# Substitutions in a nanobody against topoisomerase II

The target is topoisomerase II from Gammaproteobacteria.

Target sequence, possibly a single domain: MSNQTLIVDLQISADDYLLHYQGHVKQVSCVSRDGRRVQFPTKILQPFVTRSGIHGVFAIEFDRENRFVSIKRLA

Starting nanobody (VHH), numbered sequentially like the target: QVKLEESGGGSVQTGGSLRLTCAASGRTSSLIAMGWFRQAPGKEREFVSGISLRGGRTGYADSVKGRFTISRDNAKNTVDLQMNSLKPEDTAIYYCAASELISADFREENMDYWGQGTQVTVSS

Computed backbone of the complex, before any changes:
């Protein structure tokens, strides 16, 4: 009682992710599949960055304080 | 939607205490965080204190740590700010704010709902 897992669809261009690398964007905001708005540090997406940016379906786990716990790519 | 109403403001001498209460009404079950911000004349609004509504973690601006305490009553949908050892520098309009954003911080930009504000005046 208890962490939450939110499912998000991410479509972040390489140019948008570059803003994080340059220090201009530190947080990602998106809407989960169940309609809740969520914000998390952009850096947690680093393992998933490609030449075309970040694309896919992700499961992101948060604790009761809404801190990042884990992330996995589902598709 | 959600409405926020502040109470408990007023005038007090330096060293005194005040307790602010923010009551949330409406569709409050979606709220993730609540907090207090303040704006003194001629200054930008600044963070004072915040509380996470699921886990209960609190945050404080450095200028109020040790003097102010935020607390929540989930059953009443209220958040209180106990302000002790008040200084003239604490004089401001205090605003209650609430967010539905799932986020670990209490940033002003993330707040979805705001109260009308309550004046706190601390005299020498």
């Amino acid at each position: 009682m208890s962490n939450q897992t939110l499912i998000v669809d991410l479509q972040i261009s390489a140019d948008d992710y570059l803003l994080h690398y340059q220090g201009h964007v530190k947080q990602v905001s998106c809407v989960s599949r169940d309609g809740r708005r969520v914000q998390f540090p952009t850096k947690i997406l680093q393992p998933f960055v490609t030449r075309s940016g970040i694309h896919g379906v992700f499961a992101i786990e948060f604790d009761r304080e809404n801190r990042f716990v884990s992330i996995k790519r589902l598709a | 939607q959600v409405k926020l109403e502040e109470s408990g403001g007023g005038s007090v001498q330096t060293g005194g205490s005040l307790r602010l209460t923010c009551a949330a009404s409406g569709r409050t079950s979606s709220l993730i965080a609540m907090g207090w911000f303040r704006q003194a004349p001629g200054k930008e609004r600044e963070f004072v204190s915040g509380i996470s509504l699921r886990g209960g973690r609190t945050g404080y601006a450095d200028s109020v740590k040790g003097r102010f305490t935020i607390s929540r009553d989930n059953a009443k949908n209220t958040v209180d700010l106990q302000m002790n050892s008040l200084k003239p520098e604490d004089t401001a309009i205090y605003y209650c704010a609430a967010s539905e954003l799932i986020s670990a911080d209490f940033r002003e930009e993330n707040m979805d709902y705001w109260g009308q504000g309550t004046q706190v005046t601390v005299s020498s």

All structures and binding effects here are predictions drawn from computer-built interfaces, not measurements.

## Round 1: R54N

R54N, in the binder's CDR2 loop, is predicted to impair binding. Arg54 hydrogen-bonds to the backbone of target Ser2 and, through its own backbone, to target Arg64. Asparagine loses both bonds and only grazes Arg64, probably because a shorter side chain cannot reach far enough to anchor the loop. The starting design remains the best design so far.

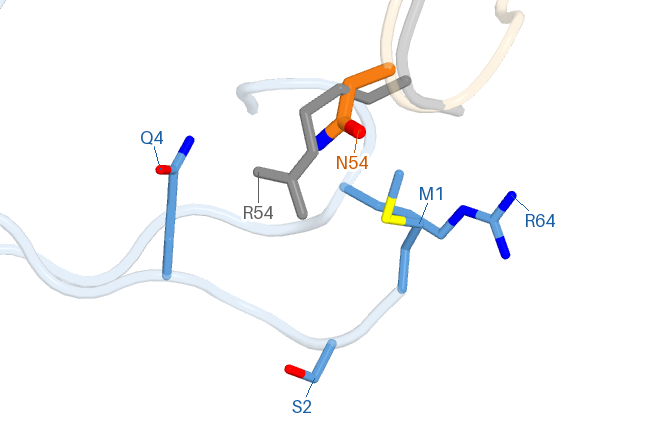
R54N beside target Ser2, Gln4 and Arg64, with the old side chain in gray, the new one in orange and target residues in blue. Dashes in these pictures mark polar contacts in a single prediction; the text follows the consensus of the predictions, so the two can differ.

## Round 2: L101F/I102Q

The CDR3 pair L101F/I102Q comes out far behind in the prediction. Binder Leu101 lies along the target strand from Arg37 to Gln39. Binder Ile102 pairs its backbone with that strand and rests against target Leu6, Arg36, Val38 and Asn66. The variant cannot be placed reliably on the target. Added bulk at 101 or polarity at 102 could be responsible, and neither substitution is kept.

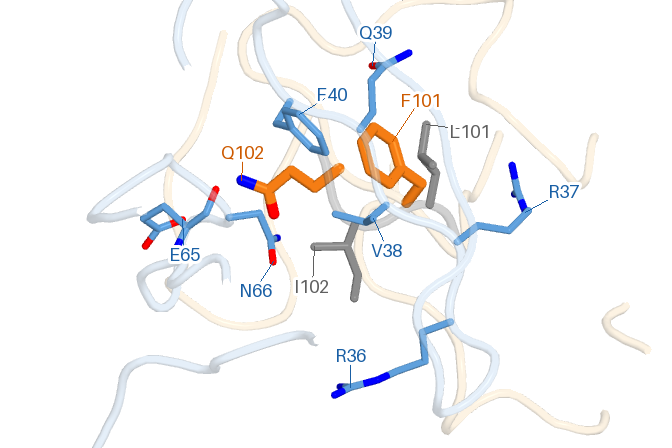
L101F/I102Q laid onto the earlier design's pose, near target Arg36, Arg37, Val38 and Gln39.

## Round 3: E100L

With E100L in CDR3, the modelled interface deteriorates. Glutamate and leucine both make only marginal contact with target Arg37, so direct contacts do not explain the result. Removing a negative charge may cost some longer-range attraction to that arginine. The binder keeps Glu100.

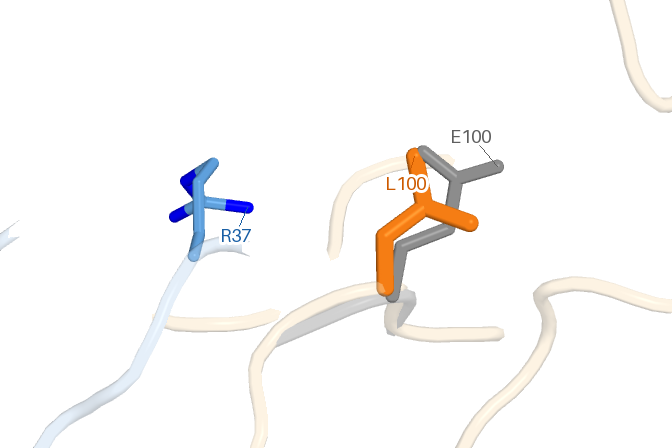
E100L next to target Arg37.

## Round 4: G55K

G55K is predicted to destabilize the complex severely. Binder Gly55, in CDR2, shares a main-chain hydrogen bond with Arg64 in a target loop, whereas the lysine variant has no dependable binding geometry. Glycine allows close approaches and backbone angles that other residues disfavor, and this bond may need that freedom.

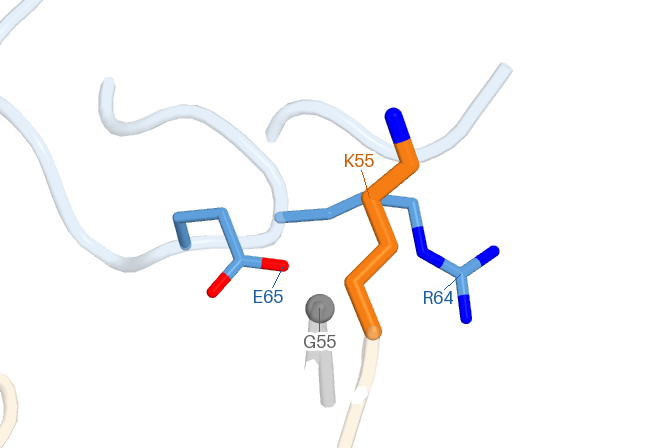
G55K beside target Arg64 and Glu65.

## Round 5: G55S

G55S is predicted to bind worse than the best design so far. The model is too uncertain to show whether the backbone bond from binder position 55 to target Arg64 survives. Serine costs less than lysine, but a penalty for so small a side chain suggests a need for glycine itself.

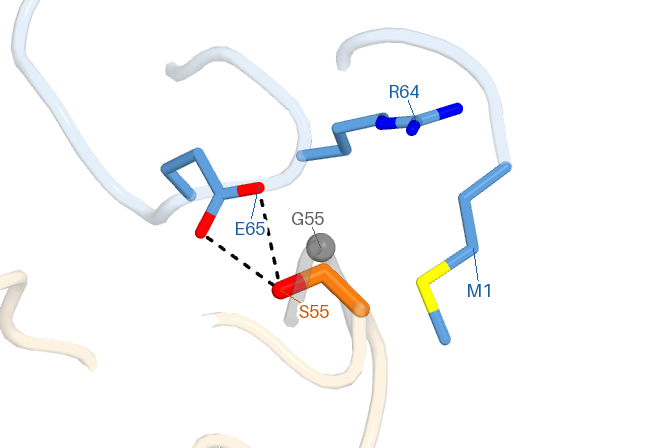
G55S with target Met1, Arg64 and Glu65.

## Round 6: R57E/I102A

The modelled interface deteriorates sharply with R57E/I102A. In CDR2, binder Arg57 leans on target Glu65 and bonds to it through the backbone, while sitting near the like charge of target Arg67. Glutamate could ease that repulsion but introduce another with Glu65, and alanine removes most of the nonpolar bulk of binder Ile102. The variant has no trustworthy placement, and the two effects cannot be separated.

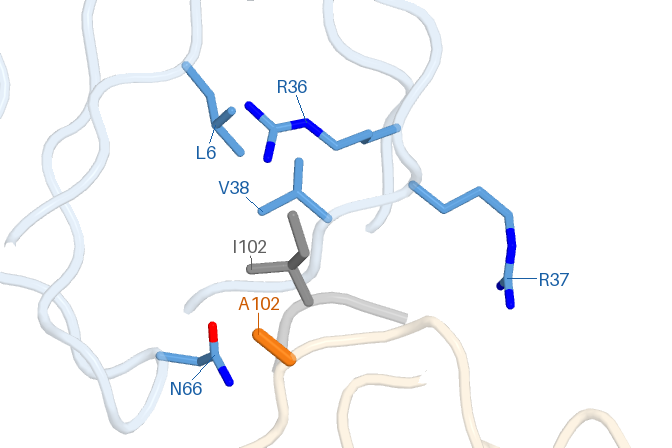
I102A laid onto the earlier design's pose, among target Leu6, Arg36, Val38 and Asn66.

## Round 7: G56R/I102Q

G56R/I102Q is predicted to bind much worse. Binder Gly56 only brushes target Glu65, while Ile102 is seated against target Leu6 and Val38. The new contacts cannot be assigned with confidence. Arginine may strain CDR2, and glutamine may suit the nonpolar patch poorly, but this pair does not show which matters more.

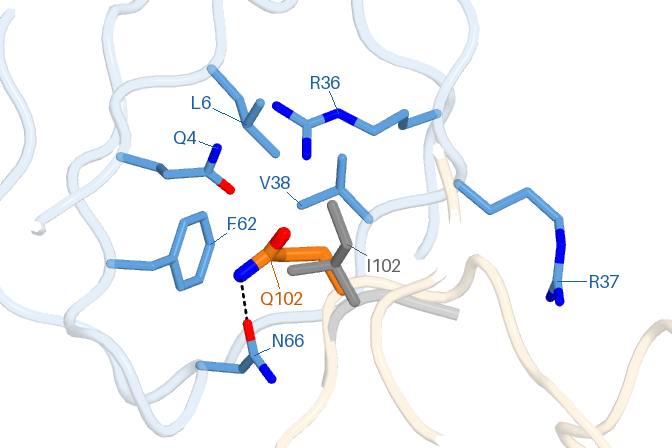
I102Q surrounded by target Leu6, Arg36, Val38, Phe62 and Asn66.

## Round 8: E100G

E100G falls far behind in the prediction. Binder Glu100 has just a glancing contact with target Arg37, yet the glycine variant yields no convincing complex. Like leucine, glycine removes the charge. It may also loosen CDR3 just before the residues that meet the target strand, which would account for the larger penalty.

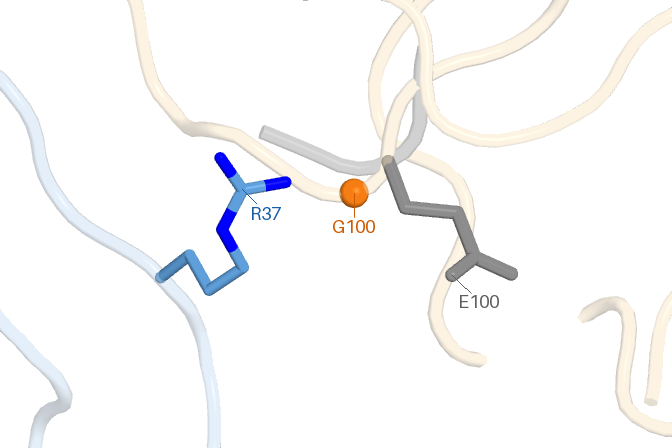
E100G beside target Arg37.

## Round 9: S52V

S52V, in CDR2, is predicted to stabilize the complex. Binder Ser52 hydrogen-bonds to target Glu65, and valine replaces that bond with packing against the same residue. A hydrogen bond can be worth little when water offers an alternative, so a close fit against the glutamate may count for more. The S52V variant becomes the best design so far.

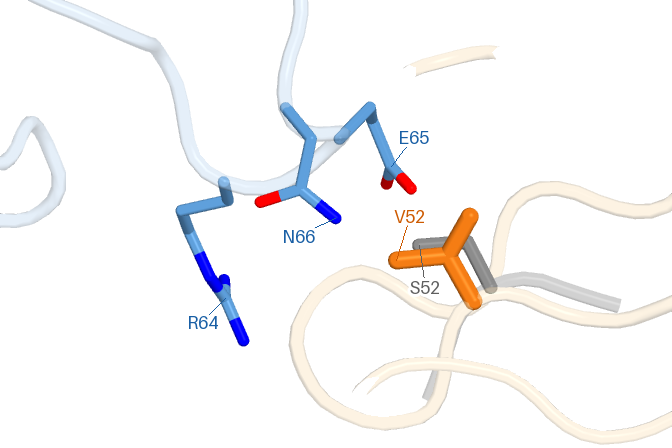
S52V facing target Arg64, Glu65 and Asn66.

## Round 10: I102V/S103D

Added to the Val52 design, I102V/S103D is predicted to impair binding greatly. Valine shortens the binder side chain that meets target Leu6 and Val38. Aspartate puts a charge in place of binder Ser103, a hydrogen-bond partner of target Gln39. The variant's position is unresolved, so looser packing and the cost of burying a charge are only possible causes.

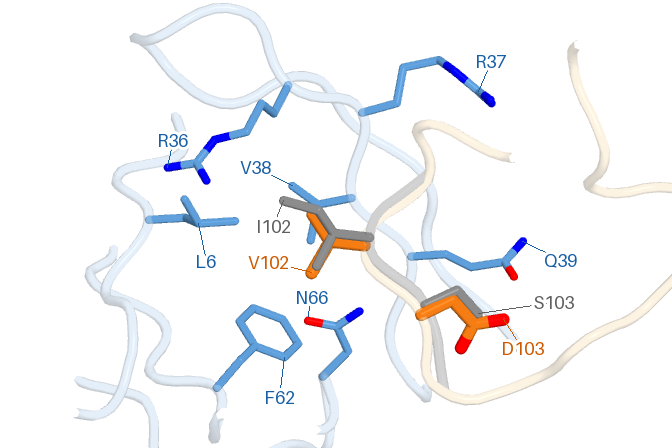
I102V/S103D near target Leu6, Val38, Gln39 and Asn66.

## Round 11: L101I

With L101I, the modelled interface improves. Binder Leu101 touches target Arg37, Val38 and Gln39, whereas isoleucine concentrates on Arg37. Next door, binder Glu100 gains a salt bridge to that arginine. Isoleucine branches close to the backbone and favors extended conformations, which may orient this stretch of CDR3 for the charge pair. L101I is carried forward with S52V.

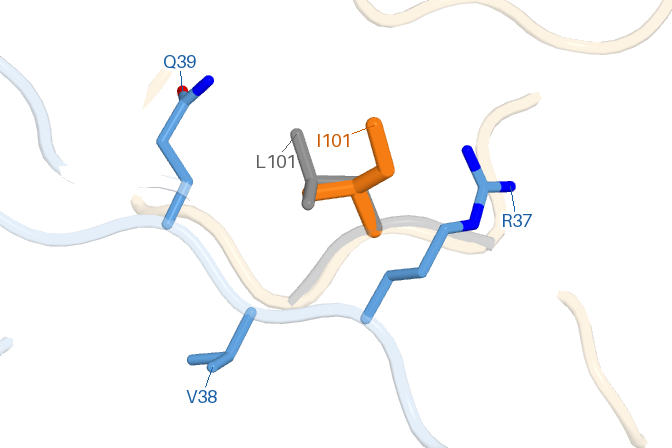
L101I along target Arg37, Val38 and Gln39.

## Round 12: I101M/S103F

I101M/S103F is predicted to destabilize the complex strongly. Binder Met101 spreads across target Arg37, Val38 and Gln39. Binder Phe103 retains serine's backbone bond to target Asn66 but loses its hydrogen bond to Gln39. The binder also gives up Glu100's salt bridge to target Arg37 and Ala104's packing against target Arg67. Broader contact at 101 apparently cannot offset these losses, though neither substitution can be blamed alone.

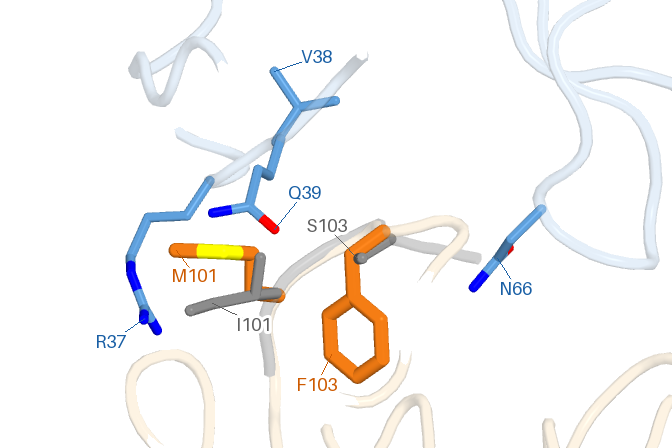
I101M/S103F with target Arg37, Val38, Gln39 and Asn66.

## Round 13: S103Y/N110S

The prediction puts S103Y/N110S far behind the best design so far. Binder Ser103 and Asn110, both in CDR3, each hydrogen-bond to target Gln39, and replacing them leaves no reliable model of the complex. Together with the previous round, this hints that an aromatic ring fits poorly at 103, although both rounds include a second substitution.

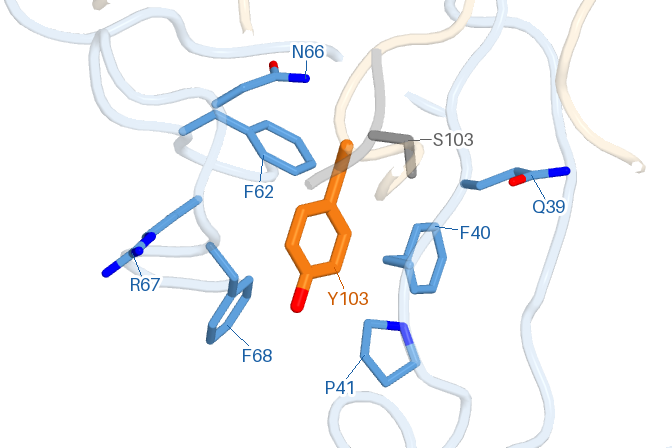
S103Y among target Gln39, Pro41, Phe62, Asn66 and Arg67.

## Round 14: E100R/N110S

E100R/N110S is predicted to bind worse. Binder Ser110 preserves the hydrogen bond that asparagine makes to target Gln39. Binder Arg100, however, turns the salt bridge with target Arg37 into a meeting of positive charges, and binder Gly55 loses its backbone bond to target Arg64. Repulsion is a plausible cause, consistent with the other substitutions at 100, but N110S may contribute.

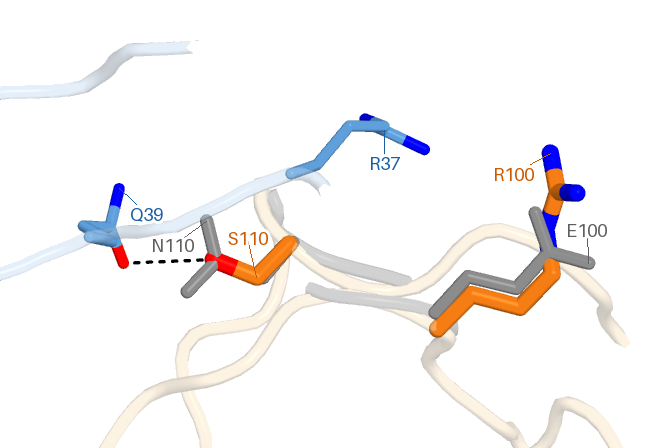
E100R/N110S beside target Arg37 and Gln39.

## Round 15: I102Q

On its own, I102Q comes out behind in the prediction. Glutamine keeps the backbone bonds to target Arg37 and Gln39 and the contact with Leu6. Its other packing shifts from target Arg36 and Asn66 to Val38 and Phe62, and it hydrogen-bonds to Asn66. Binder Arg54 gains contact with target Gln4, while binder Ala104 parts from target Arg67. The new contacts probably do not repay the cost of putting a polar amide among nonpolar side chains.

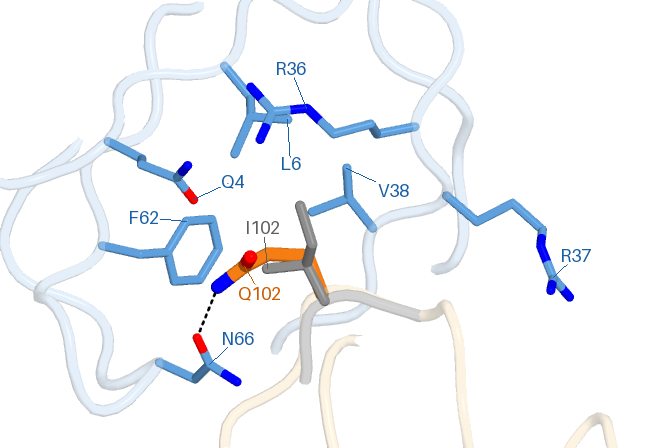
I102Q amid target Leu6, Val38, Phe62 and Asn66.

## Round 16: G55D

G55D makes the modelled interface deteriorate badly. Glycine supplies the backbone bond to target Arg64, while the aspartate variant cannot be positioned with any certainty. Lysine, serine and aspartate all fare worse here despite their different charges, which points to backbone shape or lack of room as the main constraint.

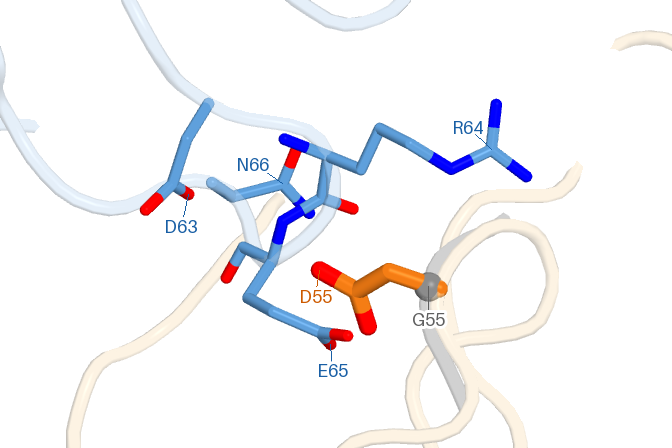
G55D laid onto the earlier design's pose, by target Asp63, Arg64, Glu65 and Asn66.

## Round 17: G56A

G56A is predicted to destabilize the complex. Binder Ala56 forms a backbone hydrogen bond to target Glu65, which glycine only skims, and CDR3 adds contacts with target Val38, Phe62 and Asn66. In exchange, binder Arg54 and Gly55 lose their respective bonds to target Ser2 and Arg64, and binder Ala104 leaves target Arg67. Even a methyl group seems enough to shift CDR2 off its anchors.

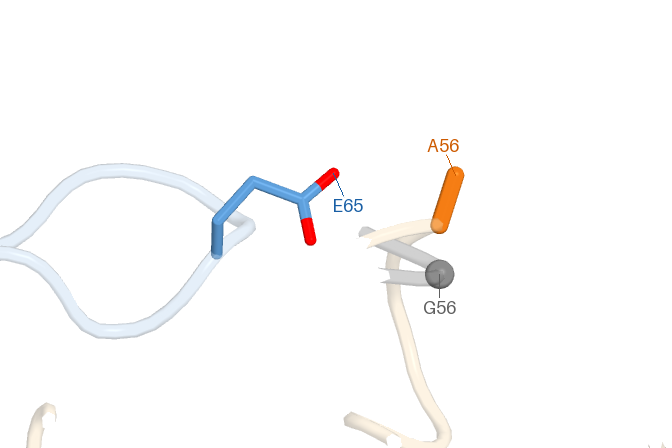
G56A next to target Glu65.

## Round 18: I32M/D105R

I32M/D105R is predicted to improve binding. In CDR1, binder Met32 stays peripheral, lightly touching target Gln4 as well as the Asn66 that isoleucine reaches. In CDR3, Arg105 packs against target Gln27, which aspartate hardly meets. Elsewhere, binder Arg54 and Ile102 gain packing with target Gln4 and Phe62, respectively, and binder Gly56 gains a backbone bond to target Glu65. Arginine's reach may help, but the credit belongs to the pair, and both are kept.

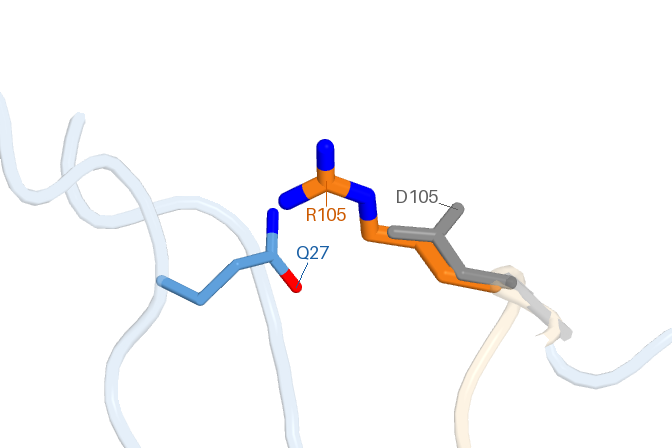
D105R beside target Gln27.

## Round 19: M32F

M32F is predicted to bind far worse than the best design so far. Like methionine, binder Phe32 only grazes target Gln4 and Asn66. It also brushes target Arg36, and binder Arg54 gains a hydrogen bond to target Gln4. These contacts do not explain so large a loss, though a rigid ring might crowd the binder's own loops. Met32 stays.

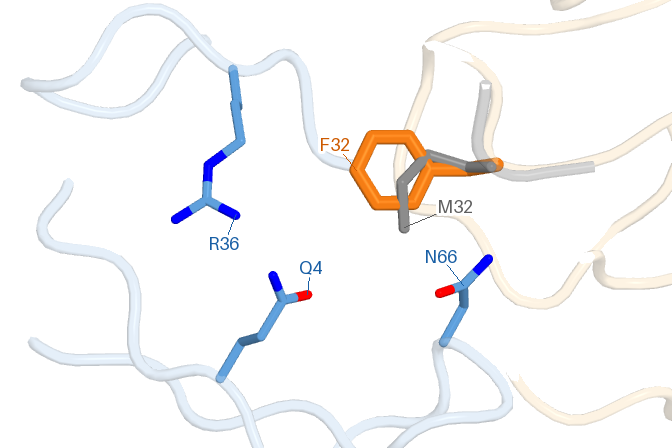
M32F near target Gln4, Arg36 and Asn66.

## The final design

The best design overall comes from round 18 and carries I32M/S52V/L101I/D105R. It is predicted to bind far better than the starting nanobody, and its interface is modelled with confidence.

Final sequence: QVKLEESGGGSVQTGGSLRLTCAASGRTSSLMAMGWFRQAPGKEREFVSGIVLRGGRTGYADSVKGRFTISRDNAKNTVDLQMNSLKPEDTAIYYCAASEIISARFREENMDYWGQGTQVTVSS

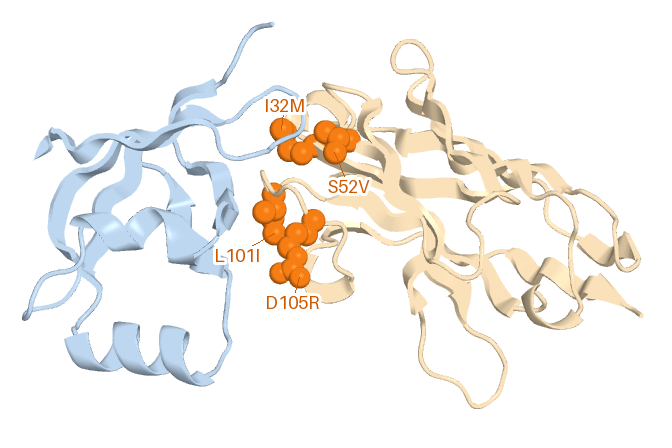
The whole final complex, with the target in pale blue, the binder in pale orange and the I32M/S52V/L101I/D105R side chains as orange spheres.

## What this target wants from a binder

The predictions favor a CDR3 that pairs backbone to backbone with the target strand at Arg37 and Gln39. Binder Ile102 makes those bonds and sets a nonpolar side chain against target Leu6, Val38 and Phe62, with a branched isoleucine preferred beside it at 101. The binder's small polar Ser103 and Asn110 bond to target Gln39, and its Ala104 fits against target Asn66 and Arg67. Acidic residues suit the surroundings of target Arg37: binder Asp112 forms a salt bridge, and glutamate is favored at 100, although its own bridge is not seen in the final model.

In CDR2, the predictions favor valine at 52 against target Glu65, a long arginine at 54, and glycines at 55 and 56 for backbone bonds to the target loop, which binder Arg57 also holds. At the edges, binder Met32 and Arg105 are favored as a pair.

The predictions argue against side chains at binder positions 55 and 56, loss of the acid at 100, a polar amide at 102 and phenylalanine at 32. Smaller residues at 102 and aromatic or acidic ones at 103 also look unfavorable, though that evidence comes only from paired substitutions.